The target is a bacterial hydrogenase maturation protease, an enzyme that trims a hydrogenase subunit during its assembly. The binding site spans helices and neighboring loops, mixing hydrophobic, polar and acidic side chains.

Target sequence: MKRTVVIGVGNEFRGDDGAGRMTARRLTETDLRGVDIFESSGEALSLMQCWADADRVILIDASSTGLPPGTVQRFDASQHPLPSRLFHTSTHAFSVAEAIEMARSLTALPPTVIVFGIEGANFDHGTGLTPEAEGGVSKALQHILTELS

Starting design, a 63-residue minibinder: MSKEKLEALRKAVAERFGPQALLRSPSQPDPDNPGRPVLIADDGRKWPISEFTAEVKRIAAAL

Co-folded model of the target and the binder:
């Protein structure tokens, strides 16, 4: 059976940078089989431990790209790097893009790597999620459930 | 990479940079270059993420 790992990435104390973690938490409330769900700060070695031996990893992270807040984008990083500027590291140690490339160079990347970006509006300390980011979480959840079906 | 080799790598990296640098202290903006995140090792040394990445690869190759 194919093993899928889902990882919600972010710093929950920096506003919308908690969107990935919130998506993962909501996914744990669904009745899924063959899926392991984790939360992470985005540190590359920790991510590699979470997805060790997985057939597919789905990463969820906040983005800051100038799109309307709450926009959800899907990227396939299985064979090619993500654009590095999509996932800035202002709130945690690595962009998801950098972590993926480190793992690729170490032969520690699953064969299928999907990344969902949730565009954030506010990354201030202690603010929780904006309504726009909460909407993005709901959209990402639906996309992920479709990905898993 | 096997889970065993990855655990060995994590331990070697923690030994090189300090375990606290990896576990609870995500990189902070470099005050001298705010747009460039760095890893701050337990000894206070600032490592640009690119240099940290290169060092991790070197450690992995030596395992």
């Amino acid at each position: 059976m194919k093993r899928t790992v889902v990882i919600g990435v972010g710093n929950e104390f920096r506003g919308d940078d908690g969107a990935g973690r919130m998506t993962a938490r909501r996914l744990t409330e669904t009745d899924l089989r063959g899926v392991d769900i984790f939360e992470s700060s985005g540190e590359a070695l920790s991510l590699m431990q979470c997805w060790a031996d997985a057939d597919r990893v789905i990463l969820i992270d906040a983005s800051s790209t100038g799109l309307p807040p709450g926009t959800v984008q899907r990227f396939d990083a299985s064979q090619h790097p993500l654009p590095s500027r999509l996932f800035h590291t202002s709130t945690h140690a690595f962009s998801v893009a950098e972590a993926i490339e480190m793992a690729r160079s170490l032969t520690a990347l699953p064969p299928t790597v999907i990344v969902f970006g949730i565009e954030g509006a506010n990354f201030d300390h202690g603010t929780g999620l904006t309504p726009e980011a909460e909407g993005g979480v709901s959209k990402a959840l639906q996309h992920i459930l479709t990905e898993l079906s | 990479m096997s889970k065993e080799k990855l655990e060995a790598l994590r331990k070697a990296v923690a030994e090189r940079f300090g375990p606290q640098a990896l576990l609870r202290s995500p990189s902070q903006p470099d005050p001298d270059n705010p747009g460039r995140p760095v890893l701050i090792a337990d000894d206070g040394r600032k490592w640009p993420i690119s240099e940290f990445t290169a060092e991790v690869k070197r450690i992995a190759a030596a395992l």

All structures and binding effects here are computed rather than measured, so they may be mistaken. Each variant is built on, and compared with, the best design so far, called the incumbent. At the outset, the binder's first helix lies against target L45, M48 and Q49, its second helix against F94 and M102, and the loop between them near H92.

## Variant 1

Problem: What follows from changing S to F at position 27, in the binder's loop?

Solution: Predicted affinity is higher, and this variant becomes the incumbent. S27 only grazes target H92, and F27 has no steady target contact. The binder shifts, however, and its R24 now packs against target G42 and hydrogen bonds to the backbone of S41. The benefit may therefore be indirect, arising from how the loop sits.

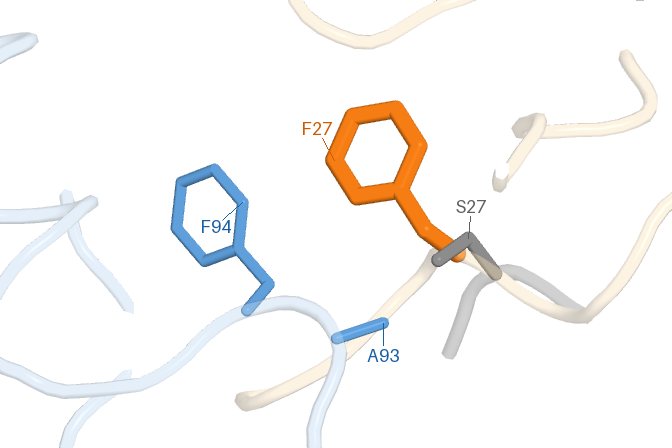
S to F at position 27 near target A93 and F94, with the old binder laid onto the new pose; in close-ups the old side chain is gray, the new one orange and target residues blue. Each close-up shows one of several predicted models, with close polar atoms joined by dashes; the text goes by what most predictions agree on, which may be fewer bonds.

## Variant 2

Problem: How does the binder fare with K to L at position 3 in the first helix and F to I at position 52 in the second?

Solution: The pair brings a predicted loss. L3 removes a like-charge approach to target R3, keeps the packing on A52 and adds Q49. But I52 hardly reaches target M102, where F52 packs, and binder K57 loses S105. Weaker packing along the second helix may outweigh the relief of repulsion, though neither change is tested alone.

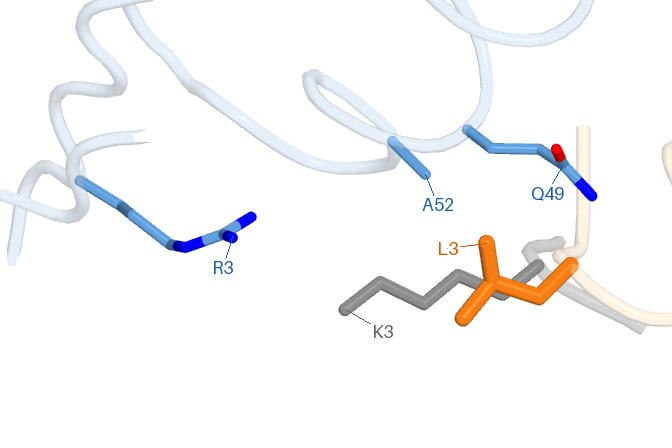
K to L at position 3, with target R3, Q49 and A52.

## Variant 3

Problem: What is the effect of F to A at loop position 27 together with S to A at position 50 in the second helix?

Solution: Predicted affinity is lower. Position 50 has no steady target contact either way, and A27 merely brushes target T91. The pose moves, binder R24 loses its hold on target S41 and G42, and binder V56 leaves L106. This fits an indirect role for F27, although A50 could contribute.

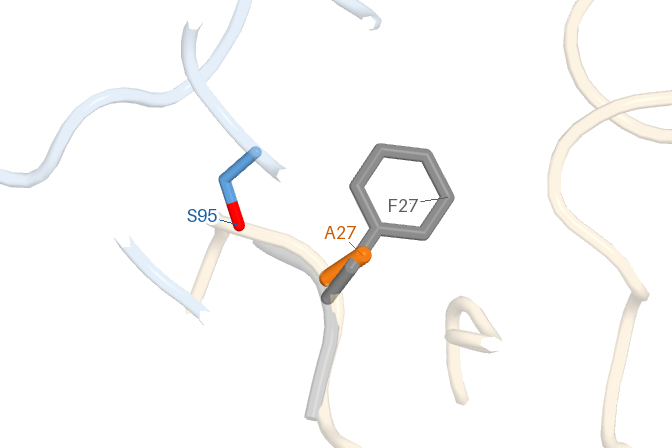
F to A at position 27 near target S95, with the old binder laid onto the new pose.

## Variant 4

Problem: What happens with L to K at position 23 in the loop?

Solution: The result is a large predicted loss. L23 makes only glancing contact with target E43. A lysine might seem a natural partner for that acid, but the variant cannot be placed on the target with confidence, leaving no contacts to explain the loss.

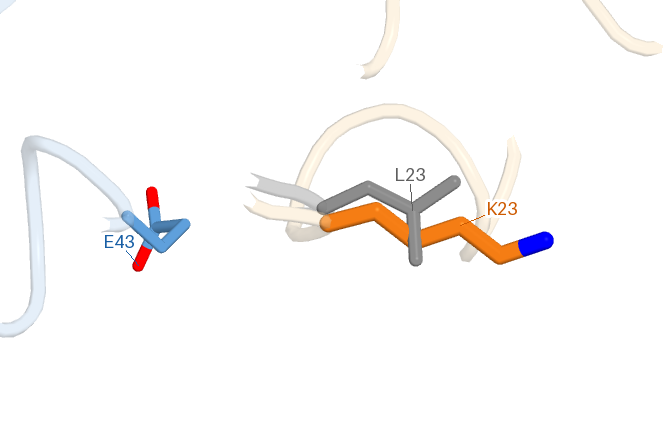
L to K at position 23, beside target E43.

## Variant 5

Problem: What comes of E to R at position 7 in the first helix and L to K at position 22 in the loop?

Solution: Predicted affinity falls. Either residue at position 7 just skims target Q49. L22 packs against target E43, whereas K22 scarcely meets it and forms no salt bridge. Binder R24 also loses its hydrogen bond to the S41 backbone. Leucine may help seat the loop, but the two changes cannot be separated.

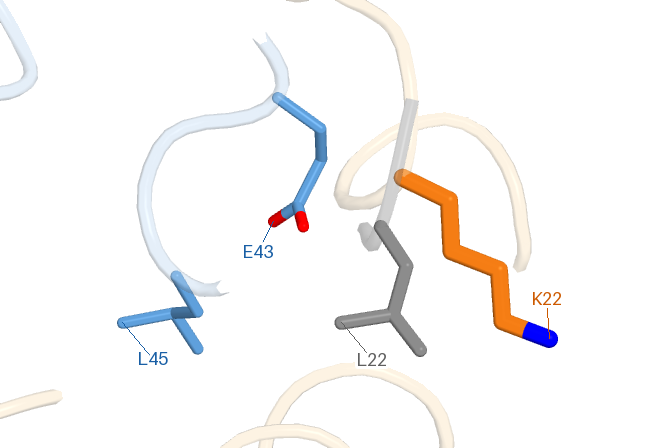
L to K at position 22, with target E43 and L45.

## Variant 6

Problem: How do two loop changes, L to I at position 23 and S to A at position 25, affect the design?

Solution: Together they give a predicted loss. I23 gives up leucine's faint contact with target E43, while A25 comes lightly against H92 and A93. Elsewhere, binder L22, R24 and V56 stop packing on target E43, G42 and L106, respectively. Even conservative substitutions seem able to unsettle their neighbors.

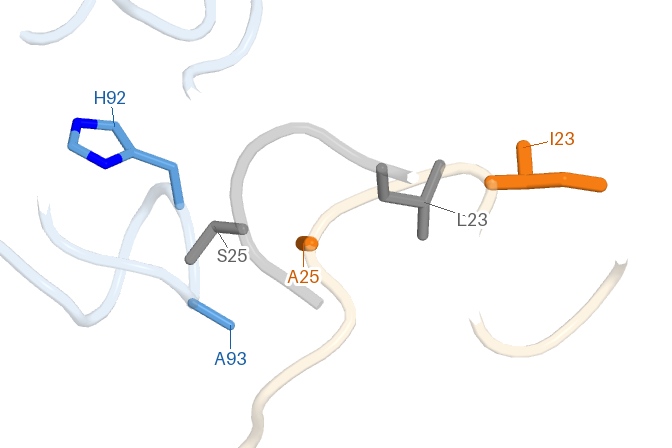
S to A at position 25 and L to I at position 23, with target H92 and A93 and the old binder laid onto the new pose.

## Variant 7

Problem: What does L to F at position 9, in the first helix, do?

Solution: Predicted affinity is much lower. L9 packs on target L45, but with F9 no reliable pose emerges. The rigid ring may be too bulky for a space that suits leucine, though there are no new contacts to confirm this.

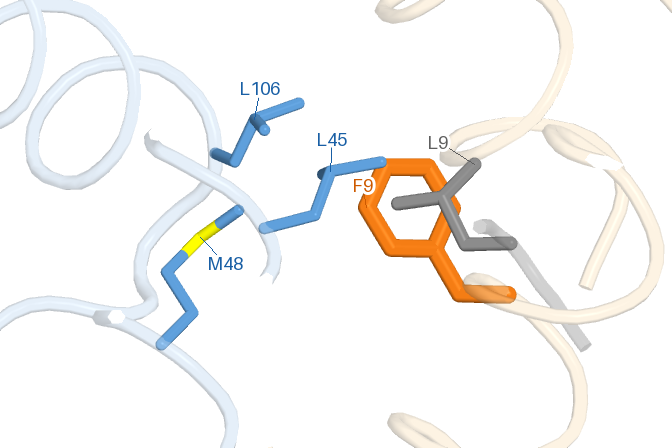
L to F at position 9, with target L45, M48 and L106.

## Variant 8

Problem: What results from I to R at position 49 and T to R at position 53, both in the second helix?

Solution: There is a predicted gain, and the incumbent now carries both arginines along with F27. Beforehand, I49 has no steady target contact and T53 only brushes target M102 and S105. Each arginine forms a salt bridge with target E98; R49 also packs against it, and R53 lies on E101 and M102. Binder R24 adds a hydrogen bond to target S95. Long, positive side chains plausibly suit this acidic patch, though the credit belongs to the pair.

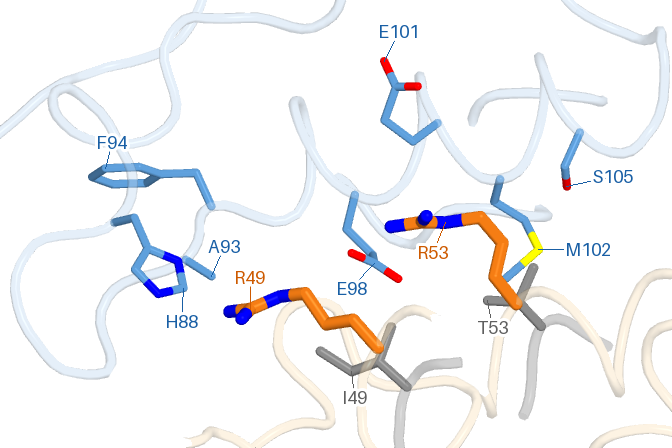
T to R at position 53 and I to R at position 49, with target residues including E98, E101 and M102.

## Variant 9

Problem: How does the design respond to F to Y at loop position 27 and K to W at position 57 in the second helix?

Solution: Predicted affinity drops sharply. In the incumbent, F27 now packs on target E98 and K57 on L106. Y27 and W57 keep those same partners, so the contacts do not explain the loss or show which change causes it.

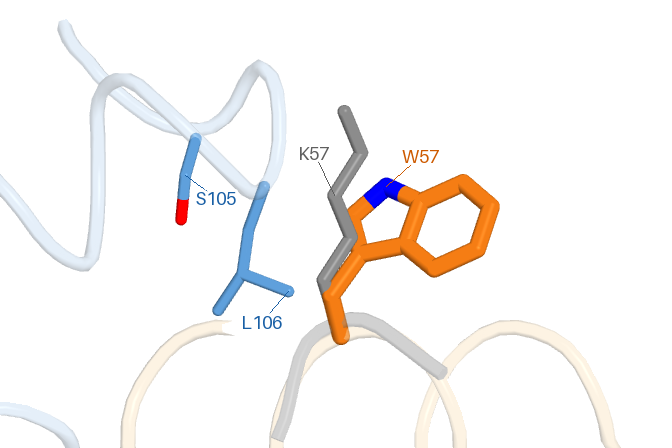
K to W at position 57, with target S105 and L106.

## Variant 10

Problem: What is the outcome of R to F at loop position 24 with R to L at position 53 in the second helix?

Solution: A large predicted loss follows. In the incumbent, R24 forms salt bridges with target D17 and D61 and hydrogen bonds to S95 and the S41 backbone. F24 can only pack, on S41 and H92. L53 keeps target M102 but loses E101 and the salt bridge to E98. Binder F27 and F52 also lose their packing. Hydrophobic side chains seem poor substitutes where the target offers acids, though each change's share is unknown.

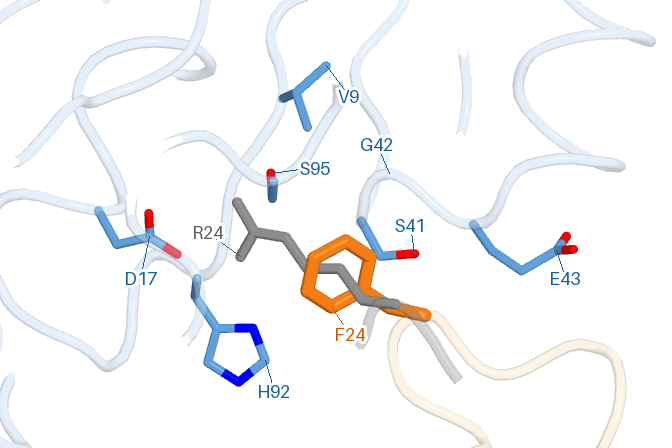
R to F at position 24, with target residues including D17, S41, H92 and S95.

## Variant 11

Problem: What about R to E at position 24 on its own?

Solution: This gives lower predicted affinity. E24 retains packing on target S41 but none of arginine's salt bridges or hydrogen bonds. The pose shifts: binder M1 picks up target T107 and A108, while F27 and R49 stop packing on E98. A negative charge is probably unwelcome near target D17 and D61, and this single change supports the value of R24 itself.

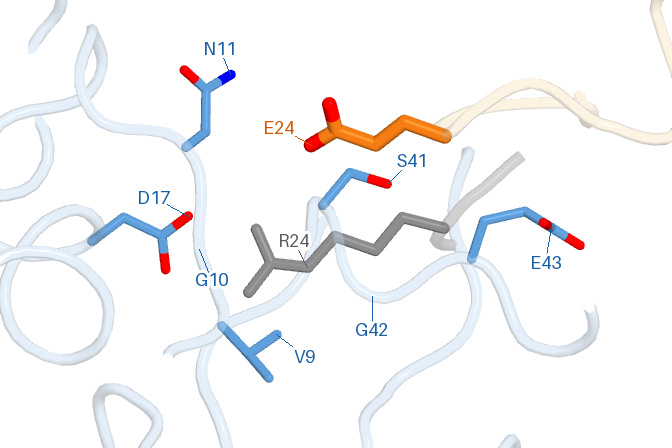
R to E at position 24, with target residues including D17, S41, G42 and E43.

## Variant 12

Problem: Where do K to Q at position 3 in the first helix and L to I at loop position 22 lead?

Solution: They lead to a steep predicted loss. Q3 hydrogen bonds to the backbone of target Q49, which K3 only grazes, and packs on A52. I22 loses leucine's light contact with E43 and L45. The binder moves, gaining some packing elsewhere, but its R24 loses the D17 salt bridge and its grip on S41. That disruption may outweigh the additions.

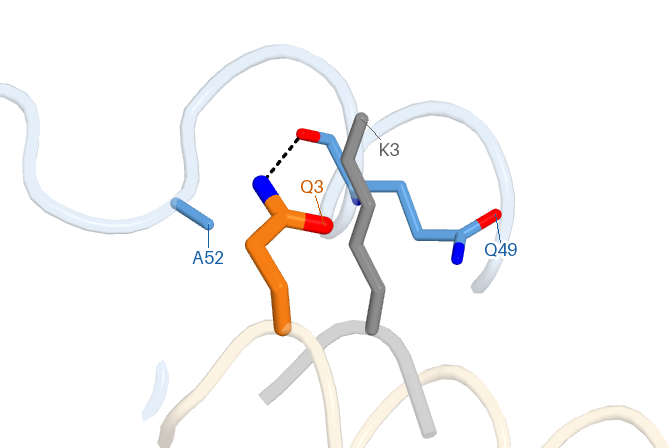
K to Q at position 3, with target Q49 and A52.

## Variant 13

Problem: What happens with V to I at position 13 in the first helix and L to K at loop position 23?

Solution: Predicted affinity rises, and both changes join the incumbent. I13 just reaches target L45, where V13 has no steady contact, and K23 brushes E43 as leucine does. Binder R10 loses its bonds to target E43 and S46, and R24 stops packing on S41, so the contacts hardly explain the gain. The same lysine gives a large predicted loss in variant 4, suggesting that its effect depends on context, perhaps I13 or the arginines at 49 and 53.

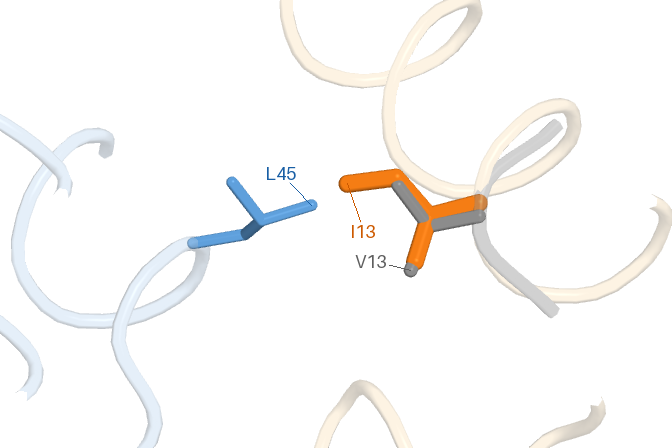
V to I at position 13, beside target L45.

## Variant 14

Problem: What does K to W at position 57 do as a single change?

Solution: Predicted affinity is far lower. K57 sits lightly against target S105 and L106, and the tryptophan variant has no trustworthy pose. A bulky ring may fit poorly at this edge. The result makes W57 a plausible cause of the predicted loss in variant 9, without clearing Y27.

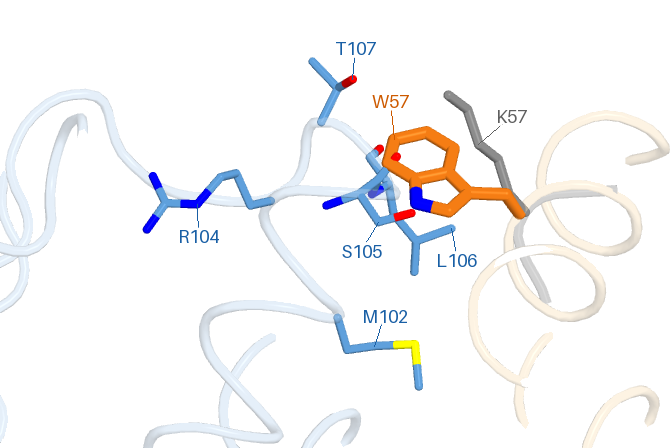
K to W at position 57 near target M102, S105 and L106, with the variant laid onto the earlier design's pose.

## Variant 15

Problem: How do L to R at position 9 in the first helix and K to H at loop position 23 play out?

Solution: The predicted loss is large. L9 lightly touches target L45 and L106, while R9 packs on L106 and hydrogen bonds to its backbone. H23, like K23, only skims E43. Binder M1, I13 and P26 even gain packing, so the contacts offer little explanation. Placing a charge among leucines may be costly, but H23 could share the blame.

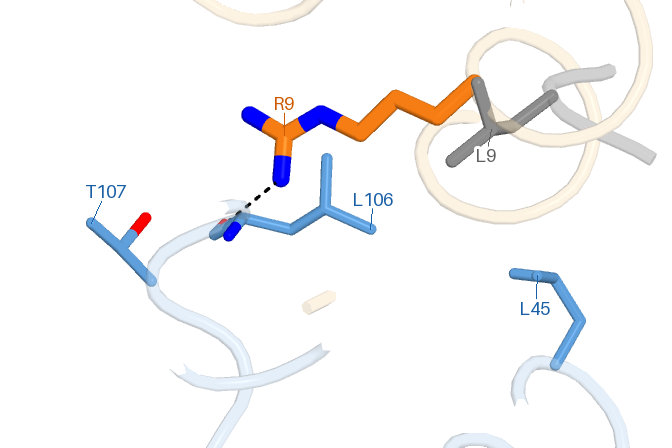
L to R at position 9, with target L45, L106 and T107.

## Variant 16

Problem: What is the effect of L to E at position 6, in the first helix?

Solution: Predicted affinity is much lower. L6 packs on target M48 and Q49, whereas E6 rests on L45 instead, and binder V56 loses target M102. A carboxylate probably sits badly on this largely hydrophobic surface, where it sheds water without finding a positive partner.

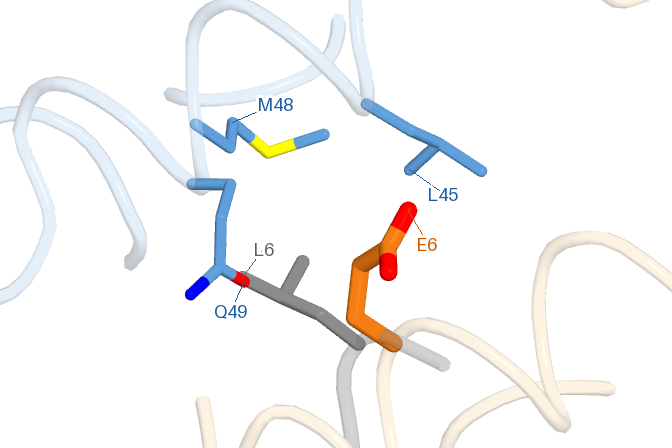
L to E at position 6, with target L45, M48 and Q49.

## What the target wants

The best design is variant 13, with a confidently modelled interface and far higher predicted affinity than the start. It carries V to I at position 13, L to K at 23, S to F at 27, I to R at 49 and T to R at 53.

Final sequence: MSKEKLEALRKAIAERFGPQALKRSPFQPDPDNPGRPVLIADDGRKWPRSEFRAEVKRIAAAL

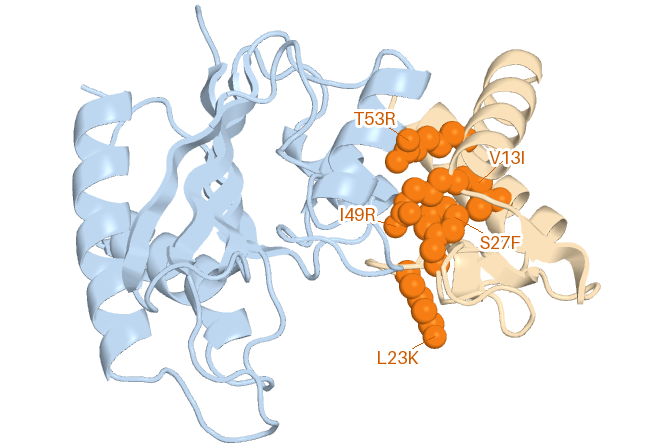
The final complex, with the target pale blue, the binder pale orange and side chains that differ from the start as orange spheres.

The predictions favor arginines facing the target's acids. Binder R24 pairs with target D17 and D61 and hydrogen bonds to S41 and S95. Binder R49 and R53, introduced together, pair with target E98, and R49 also hydrogen bonds to S90 and H92.

Beside these, they favor hydrophobic packing: binder L6 on target M48 and Q49, F52 on M102, and V56 on M102 and L106, although V56 is never varied. In the loop, F27 rests on target E98 and is preferred to serine. Leucine remains the choice at positions 9 and 22, while I13 and K23 are supported only as a pair.

The predictions argue against acids at binder positions 6 and 24, phenylalanine at 9 and tryptophan at 57. They also caution against changes that loosen R24, since new contacts elsewhere often fail to compensate.